Engineer: The target is a bacterial ClpP-related head maturation protease.

Target sequence: LYDLFGDDYASPKSVSDLINKANGDDLSVEINSGGGIVDAGSEIYTMLRAYNGPVNVNVVGVAYSAASLIAMAGDVVAVSPAGMMMIHNVSSGQMGDYHDMQNAADSLKKSNIAIANAYMAKTGLSQTEILDLMDSTYWLDPQTAIEKGFADKMMFDNAEKPGKMI

Starting minibinder: SDDIKITIPDAEPLEIEDSDGDTFYAHPVEVEDDDGNEYLYYVVSQDKNITIRPSVTEDGKVLFDLEGDGDVIEVPLPQ

The predicted pose of the binder on its target:
Amino acid sequence: LYDLFGDDYASPKSVSDLINKANGDDLSVEINSGGGIVDAGSEIYTMLRAYNGPVNVNVVGVAYSAASLIAMAGDVVAVSPAGMMMIHNVSSGQMGDYHDMQNAADSLKKSNIAIANAYMAKTGLSQTEILDLMDSTYWLDPQTAIEKGFADKMMFDNAEKPGKMI
Amino acid sequence: SDDIKITIPDAEPLEIEDSDGDTFYAHPVEVEDDDGNEYLYYVVSQDKNITIRPSVTEDGKVLFDLEGDGDVIEVPLPQ
């Protein structure tokens, strides 16, 4: 649903407009994104978590990096059988001397802790577990995403077969 | 110059030690804006080996796409 690269990526403003239109109704968020700008992802996560209605996330392709953070705002997160999710540590841009780079490194460490809170809230995994997964650049096939709590169910996964074959 | 130009130096990243003693890497990126001003930016990352794909949007924003991991860094140019 969101392209988080260049001018084509979702913005906090575009999400705010969508939320205002939904006005408390069920909100359906479809994600197929390799990521994007982390600060924008954090703002979008906050907007979705604060939404005063149900938030249903569908990972219809991939949800990597900032996109996986956004997915954690879903009350229900469904992942496509052909989908994938990924979590990892953030990076940042910096100008300046060595001391500015050291400050950037310190800041990144805090940013990873803050982002980990979103993954912890959805999965119930400990901070240590989430940070260890982020350190490893952890790739999540659909079953693993469900088993670890990053997704709640697989899309199209009905125990019975209603008339959905159309 | 009429165009924003971005160069990835063929150089090793700088090793940065954070306040806890953990190692980070500062990967240099040279940017020349459309007025010819030159800036040296760094991508700070825990990864020693990254691939930076720079781009410029239609409205003149500079982005560093970190290929293979999905992160995009928006580069604020000084005015």

Analyst: All structures and binding effects here are computed predictions, not experimental measurements.

Engineer: What happens with binder Val43 to Asn plus Asp69 to Pro?

Analyst: The pair is expected to hurt. Binder loop residue 69 gives up its contact and backbone hydrogen bond with target His88, and the proline lies against target Tyr64, Met86 and Trp139 instead. Strand residue 43 stays marginal, but its neighbour Val44 loses target Ala105. Either replacement could be responsible.

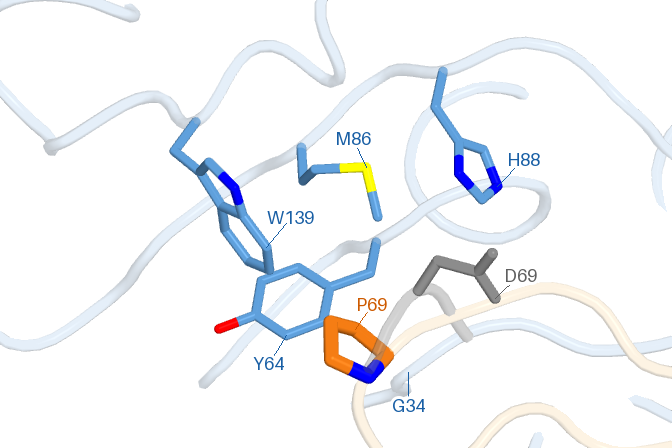
Asp69 to Pro near target His88, Tyr64, Met86 and Trp139, with the old side chain gray, the new one orange and target residues blue. Each close-up shows one of several predicted models, with close polar atoms joined by dashes; the description keeps to bonds found in a majority of the models.

Engineer: And Asp65 to Glu with Ile73 to Ser?

Analyst: That is a large predicted loss. Binder Ile73, on a strand, rests against target Ser91 and Ser92. Serine hydrogen-bonds to the target backbone at Ser91 and Gly93, but offers much less nonpolar surface, which may matter more. Binder residue 65 has no lasting target contact in either form.

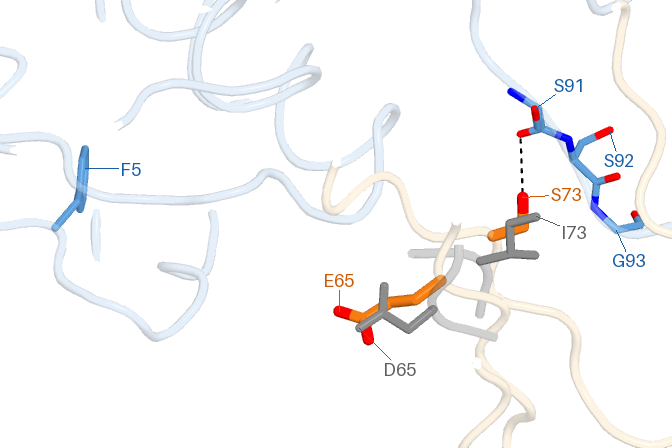
Ile73 to Ser and Asp65 to Glu, with target Phe5, Ser91, Ser92 and Gly93.

Engineer: How does Leu40 to Phe with Asp69 to Asn fare?

Analyst: The prediction is essentially unchanged. Binder residue 40 only grazes the target around Met95 either way. Asn69 stays against target His88 without the backbone hydrogen bond, so that bond seems dispensable.

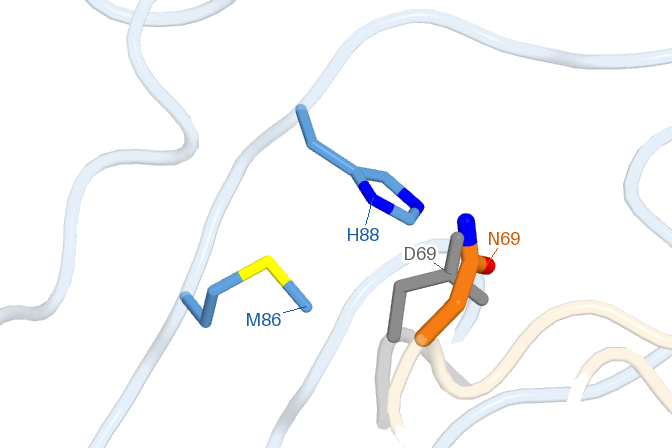
Asp69 to Asn, with target Met86 and His88.

Engineer: What about Phe24 to Pro and Thr57 to Ser?

Analyst: This mutant is a predicted loss. Binder Phe24 reaches from a strand to Ala105 and Leu108 on a target helix, while proline reaches only Ala105. Proline also suits strands poorly. Binder residue 57 makes no persistent target contact, so I suspect the missing ring.

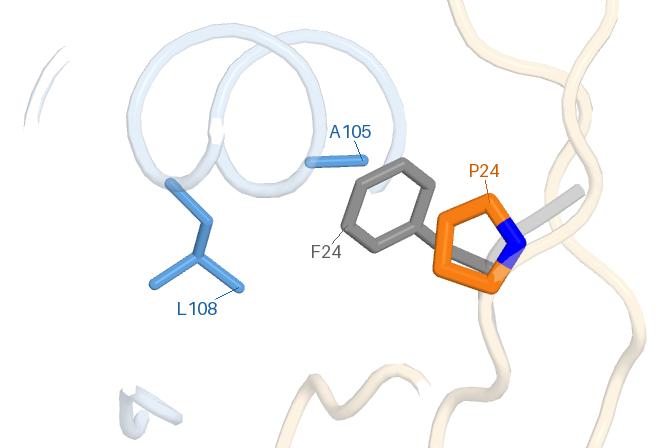
Phe24 to Pro, with target Ala105 and Leu108.

Engineer: Take Val43 to Ala with Arg53 to Leu.

Analyst: Together they are expected to hurt. Neither binder position has much direct contact, yet binder Val44 again loses target Ala105. Valine's branched side chain favors strands, so Val43 may help hold its neighbour in place.

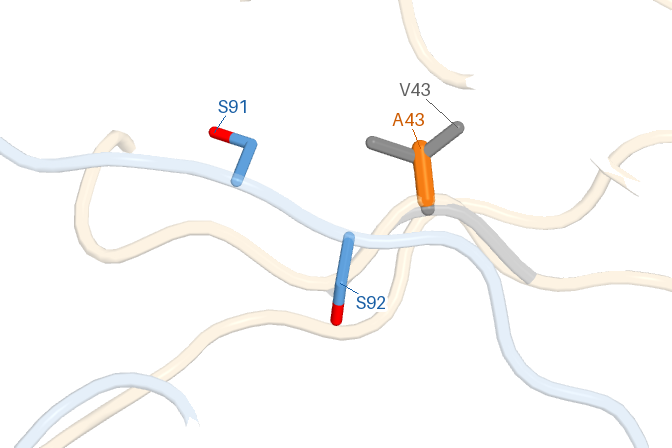
Val43 to Ala, with target Ser91 and Ser92.

Engineer: What comes of Asp18 to Asn with Ile73 to Ser?

Analyst: A predicted loss. Neutralizing binder Asp18 removes a like-charge pairing with target Asp106, but also a salt bridge to target Lys109, which binder Asp20 loses too. Binder Ser73 now just skims target Gly93, leaving isoleucine's contacts unreplaced.

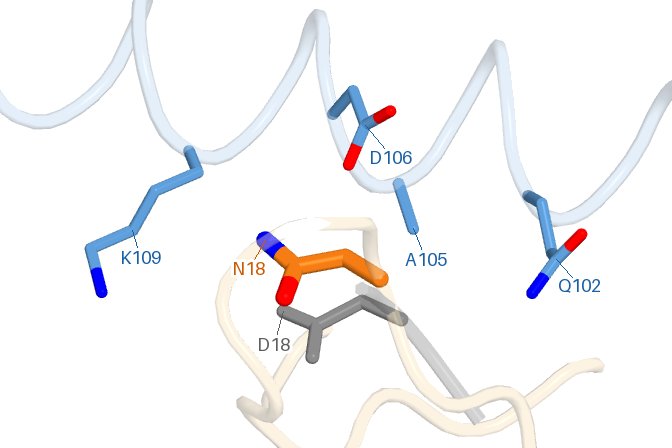
Asp18 to Asn, with target Gln102, Ala105, Asp106 and Lys109.

Engineer: And Phe24 to Leu with Val43 to Thr?

Analyst: These are expected to hurt badly. Binder Leu24 falls short of target Leu108, and binder Val44 loses target Ala104 and Ala105. Both replacements may loosen the same nonpolar patch. Threonine is branched like valine, so if residue 43 contributes, branching alone is not enough.

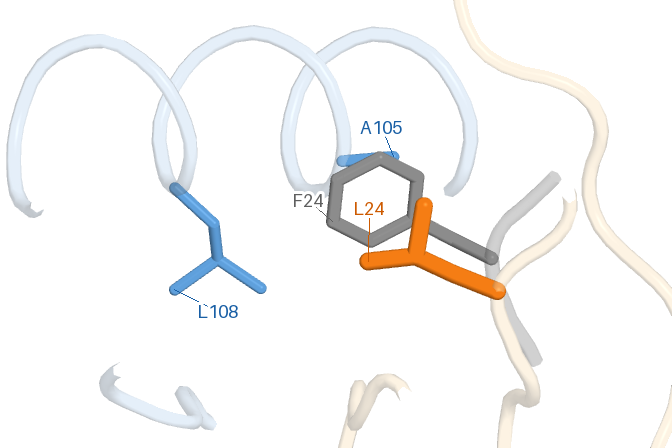
Phe24 to Leu, with target Ala105 and Leu108.

Engineer: Suppose Asp18 to Asn comes with Asp59 to Glu.

Analyst: No real change is predicted. Binder Asn18 hydrogen-bonds to target Asp106, perhaps offsetting the salt bridges that binder residues 18 and 20 lose with target Lys109. Binder loop residue 59 stays uninvolved. This points to Ser73 as the likelier problem in the earlier Asn18 mutant.

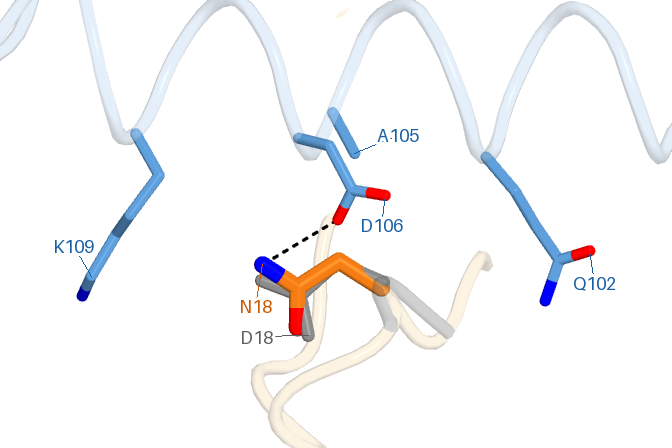
Asp18 to Asn, with target Gln102, Ala105, Asp106 and Lys109.

Engineer: How about Ser19 to Glu and Ser45 to Arg?

Analyst: The predicted loss is large. Binder loop residue Ser19 hydrogen-bonds to target Asp106 through both backbone and side chain. Glutamate keeps only the backbone bond and sets one negative charge beside another. On the binder's strand, Arg45 forfeits serine's hydrogen bond to target Ser91. Both sites plausibly prefer a small hydroxyl group.

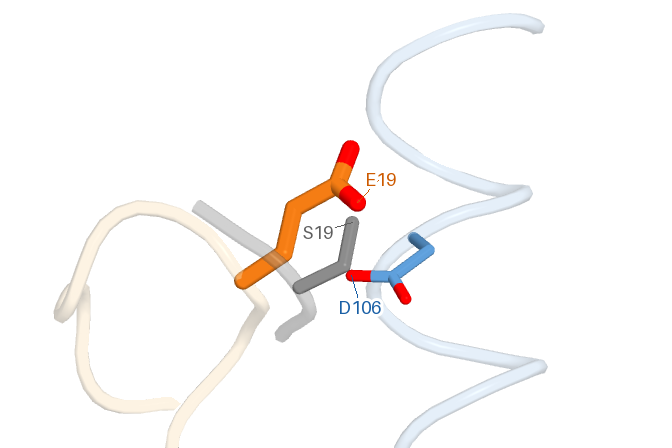
Ser19 to Glu, with target Asp106.

Engineer: What does Phe24 to Trp with Asp69 to Asn do?

Analyst: It gives a predicted gain and becomes the running best, carrying both replacements forward. Binder Trp24 keeps target Ala105 and Leu108 and extends to Lys109, so the larger ring covers more of the helix. Binder Asn69 retains the contact and backbone bond with target His88. Since Asn69 appeared in a neutral mutant earlier, tryptophan is the likelier cause, though it is not tested alone.

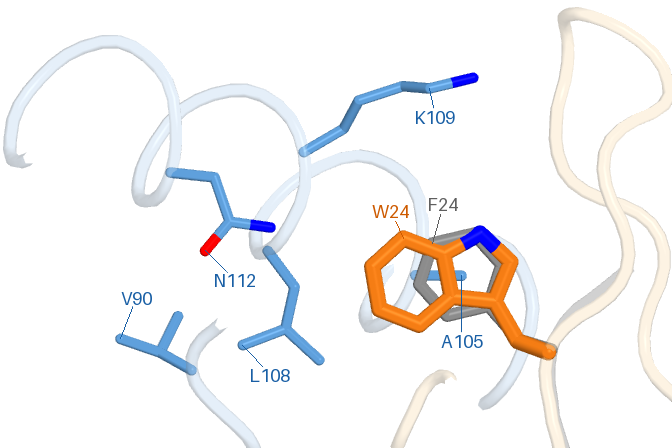
Phe24 to Trp, with target Val90, Ala105, Leu108, Lys109 and Asn112.

Engineer: On that background, what about Tyr41 to Val and Gln46 to Lys?

Analyst: They are expected to help, and both stay in the new running best. Binder Val41 still meets target Met95, with a smaller side chain well suited to its strand. In the following loop, Lys46 lies against target Asn89 where glutamine made a hydrogen bond. These contacts do not clearly explain the gain.

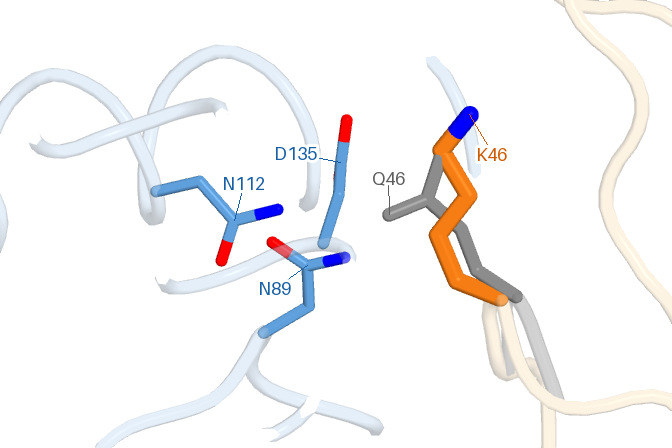
Gln46 to Lys, with target Asn89, Asn112 and Asp135.

Engineer: And Leu66 to Ile with Ile73 to Ser?

Analyst: Against the running best, that is a large predicted loss. Binder residue 66 only brushes target Ser91 in either form. Binder Ser73 bonds to that residue's backbone, and binder Lys46 gains a salt bridge to target Asp135, but neither rescues the mutant. Every Ser73 mutant so far loses ground, suggesting that isoleucine's bulk matters.

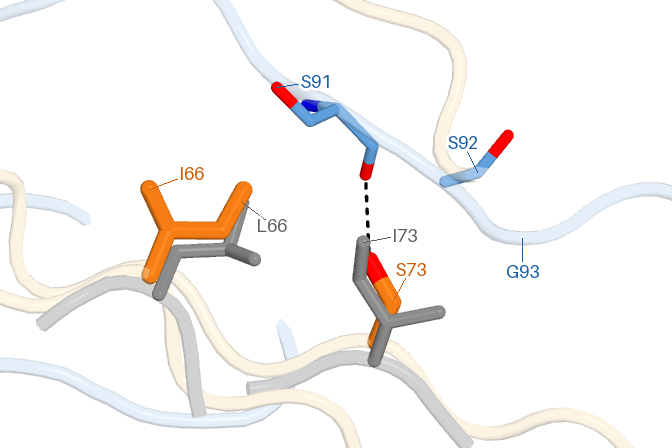
Ile73 to Ser and Leu66 to Ile, with target Ser91, Ser92 and Gly93.

Engineer: What follows from Glu17 to Asp and Tyr42 to His?

Analyst: The predicted result is about level. Binder residue 17 bonds to target Tyr98 and Gln102 through its backbone, and binder residue 42 pairs backbone to backbone with target Gln94. Those bonds survive the new side chains, and histidine still touches target Met101.

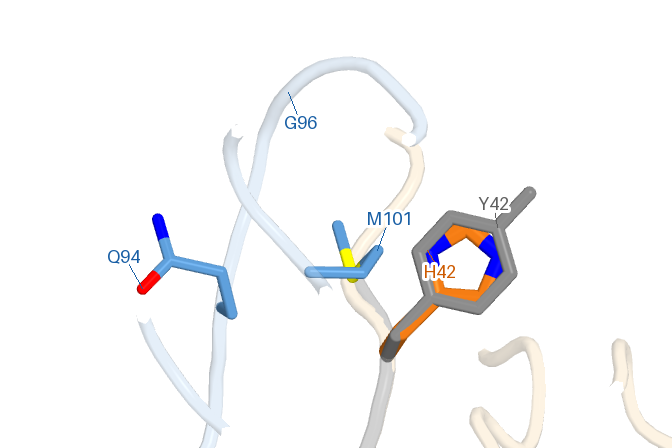
Tyr42 to His, with target Gln94, Gly96 and Met101.

Engineer: How do Lys61 to Ser and Leu63 to Glu compare?

Analyst: They make no appreciable predicted difference. Neither binder strand position holds a target contact before or after, which probably explains the tolerance.

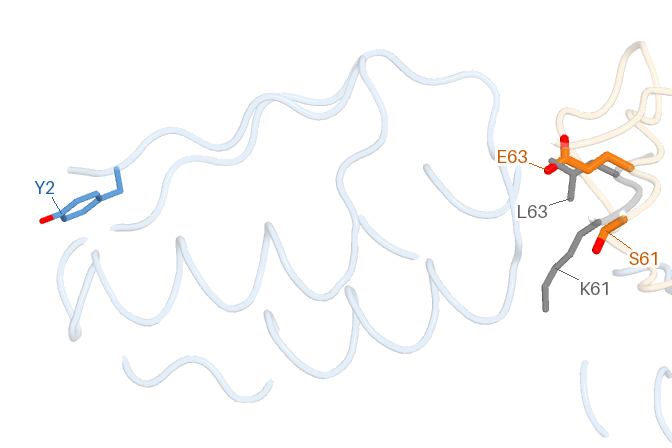
Leu63 to Glu and Lys61 to Ser, with target Tyr2.

Engineer: Consider Trp24 to Val with Glu74 to Asp.

Analyst: That mutant is expected to hurt. Binder Val24 keeps target Ala105 but misses Leu108 and Lys109, and binder Val44 loses Ala105. Binder residue 74 remains at the fringe of target Ile37. As with proline and leucine, the side chain at 24 seems too short.

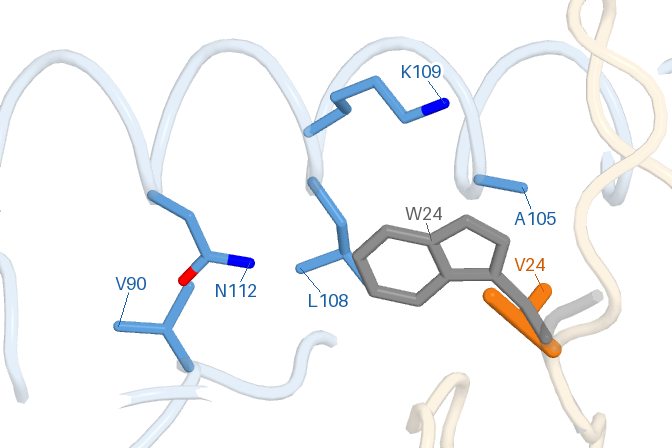
Trp24 to Val, with target Val90, Ala105, Leu108, Lys109 and Asn112.

Engineer: And Leu40 to His with Asp71 to Tyr?

Analyst: The prediction stays about the same. Binder Asp71, on a strand, hydrogen-bonds to target Ser65 and His88. Tyrosine instead nestles among target Val38, Ser65, Ala66, His88, Asn89 and Val90, bonding to the His88 backbone. Its wider contact may only repay the polar bonds it gives up. Binder residue 40 stays peripheral.

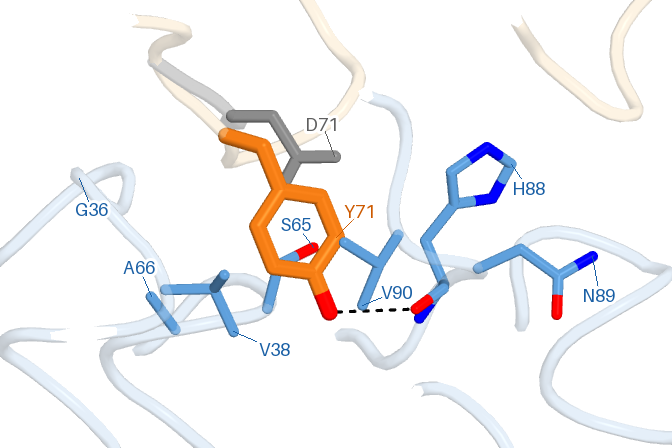
Asp71 to Tyr, with target Gly36, Val38, Ser65, Ala66, His88, Asn89 and Val90.

Engineer: What about Val41 to His and Gly68 to Gln?

Analyst: A loss is predicted, though the contacts say little about why. Binder His41 still meets target Met95, and binder Gln68 only grazes target Met86 and Trp139. Histidine may suit methionine less well, or the binder loop may need glycine's flexibility.

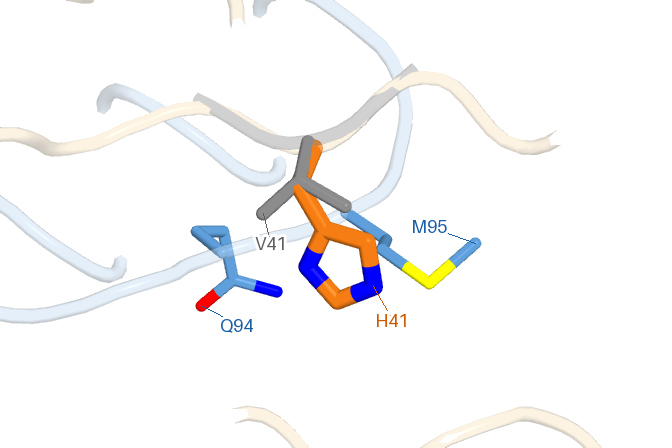
Val41 to His, with target Gln94 and Met95.

Engineer: And Ile16 to Met with Ser19 to Arg?

Analyst: The combination is expected to hurt. Binder Met16 keeps isoleucine's partners, target Tyr98, Met101 and Gln102. Binder Arg19 adds a salt bridge to target Asp106 and a hydrogen bond to Asn103, yet binder Glu17 loses its backbone bond to Tyr98. The longer, more flexible side chains may unsettle this strand despite the complementary charge.

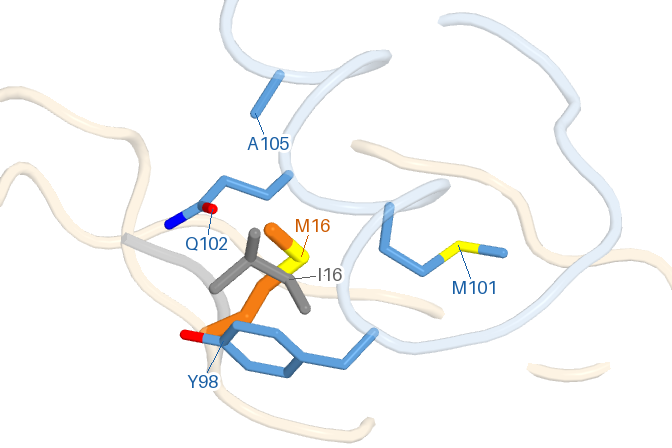
Ile16 to Met, with target Tyr98, Met101, Gln102 and Ala105.

Engineer: Which design is best overall?

Analyst: The one with Phe24 to Trp, Tyr41 to Val, Gln46 to Lys and Asp69 to Asn. It is a predicted gain over the start, with a confidently modelled interface.

Final sequence: SDDIKITIPDAEPLEIEDSDGDTWYAHPVEVEDDDGNEYLVYVVSKDKNITIRPSVTEDGKVLFDLEGNGDVIEVPLPQ

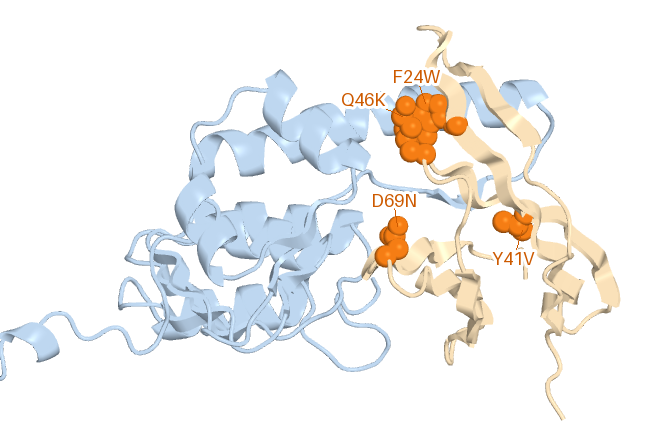
The final complex, with the target pale blue, the binder pale orange and side chains that differ from the start as orange spheres.

Engineer: So what does this target want from a binder?

Analyst: The predictions favor backbone pairing, from binder residues 42 and 44 to target Gln94 and Ser92, and from binder 70 and 72 to target Gly36. They also favor nonpolar cover of the target helix: a large aromatic at binder 24 over Ala105 and Leu108, with Val44 beside it and Ile16 against Tyr98 and Met101. The best design sets binder Val41 against target Met95, Lys46 against Asn89 and Asn69 against His88. Its binder serines 19 and 45 bond to target Asp106 and Ser91, and binder aspartates face target Lys109.

Because the replacements come in pairs, individual effects remain inferences. Still, the predictions argue against shrinking binder residue 24, replacing Val43, or trading Ile73 for serine, and against long charged side chains at 19 and 45. Extra contacts or salt bridges alone do not ensure a predicted gain.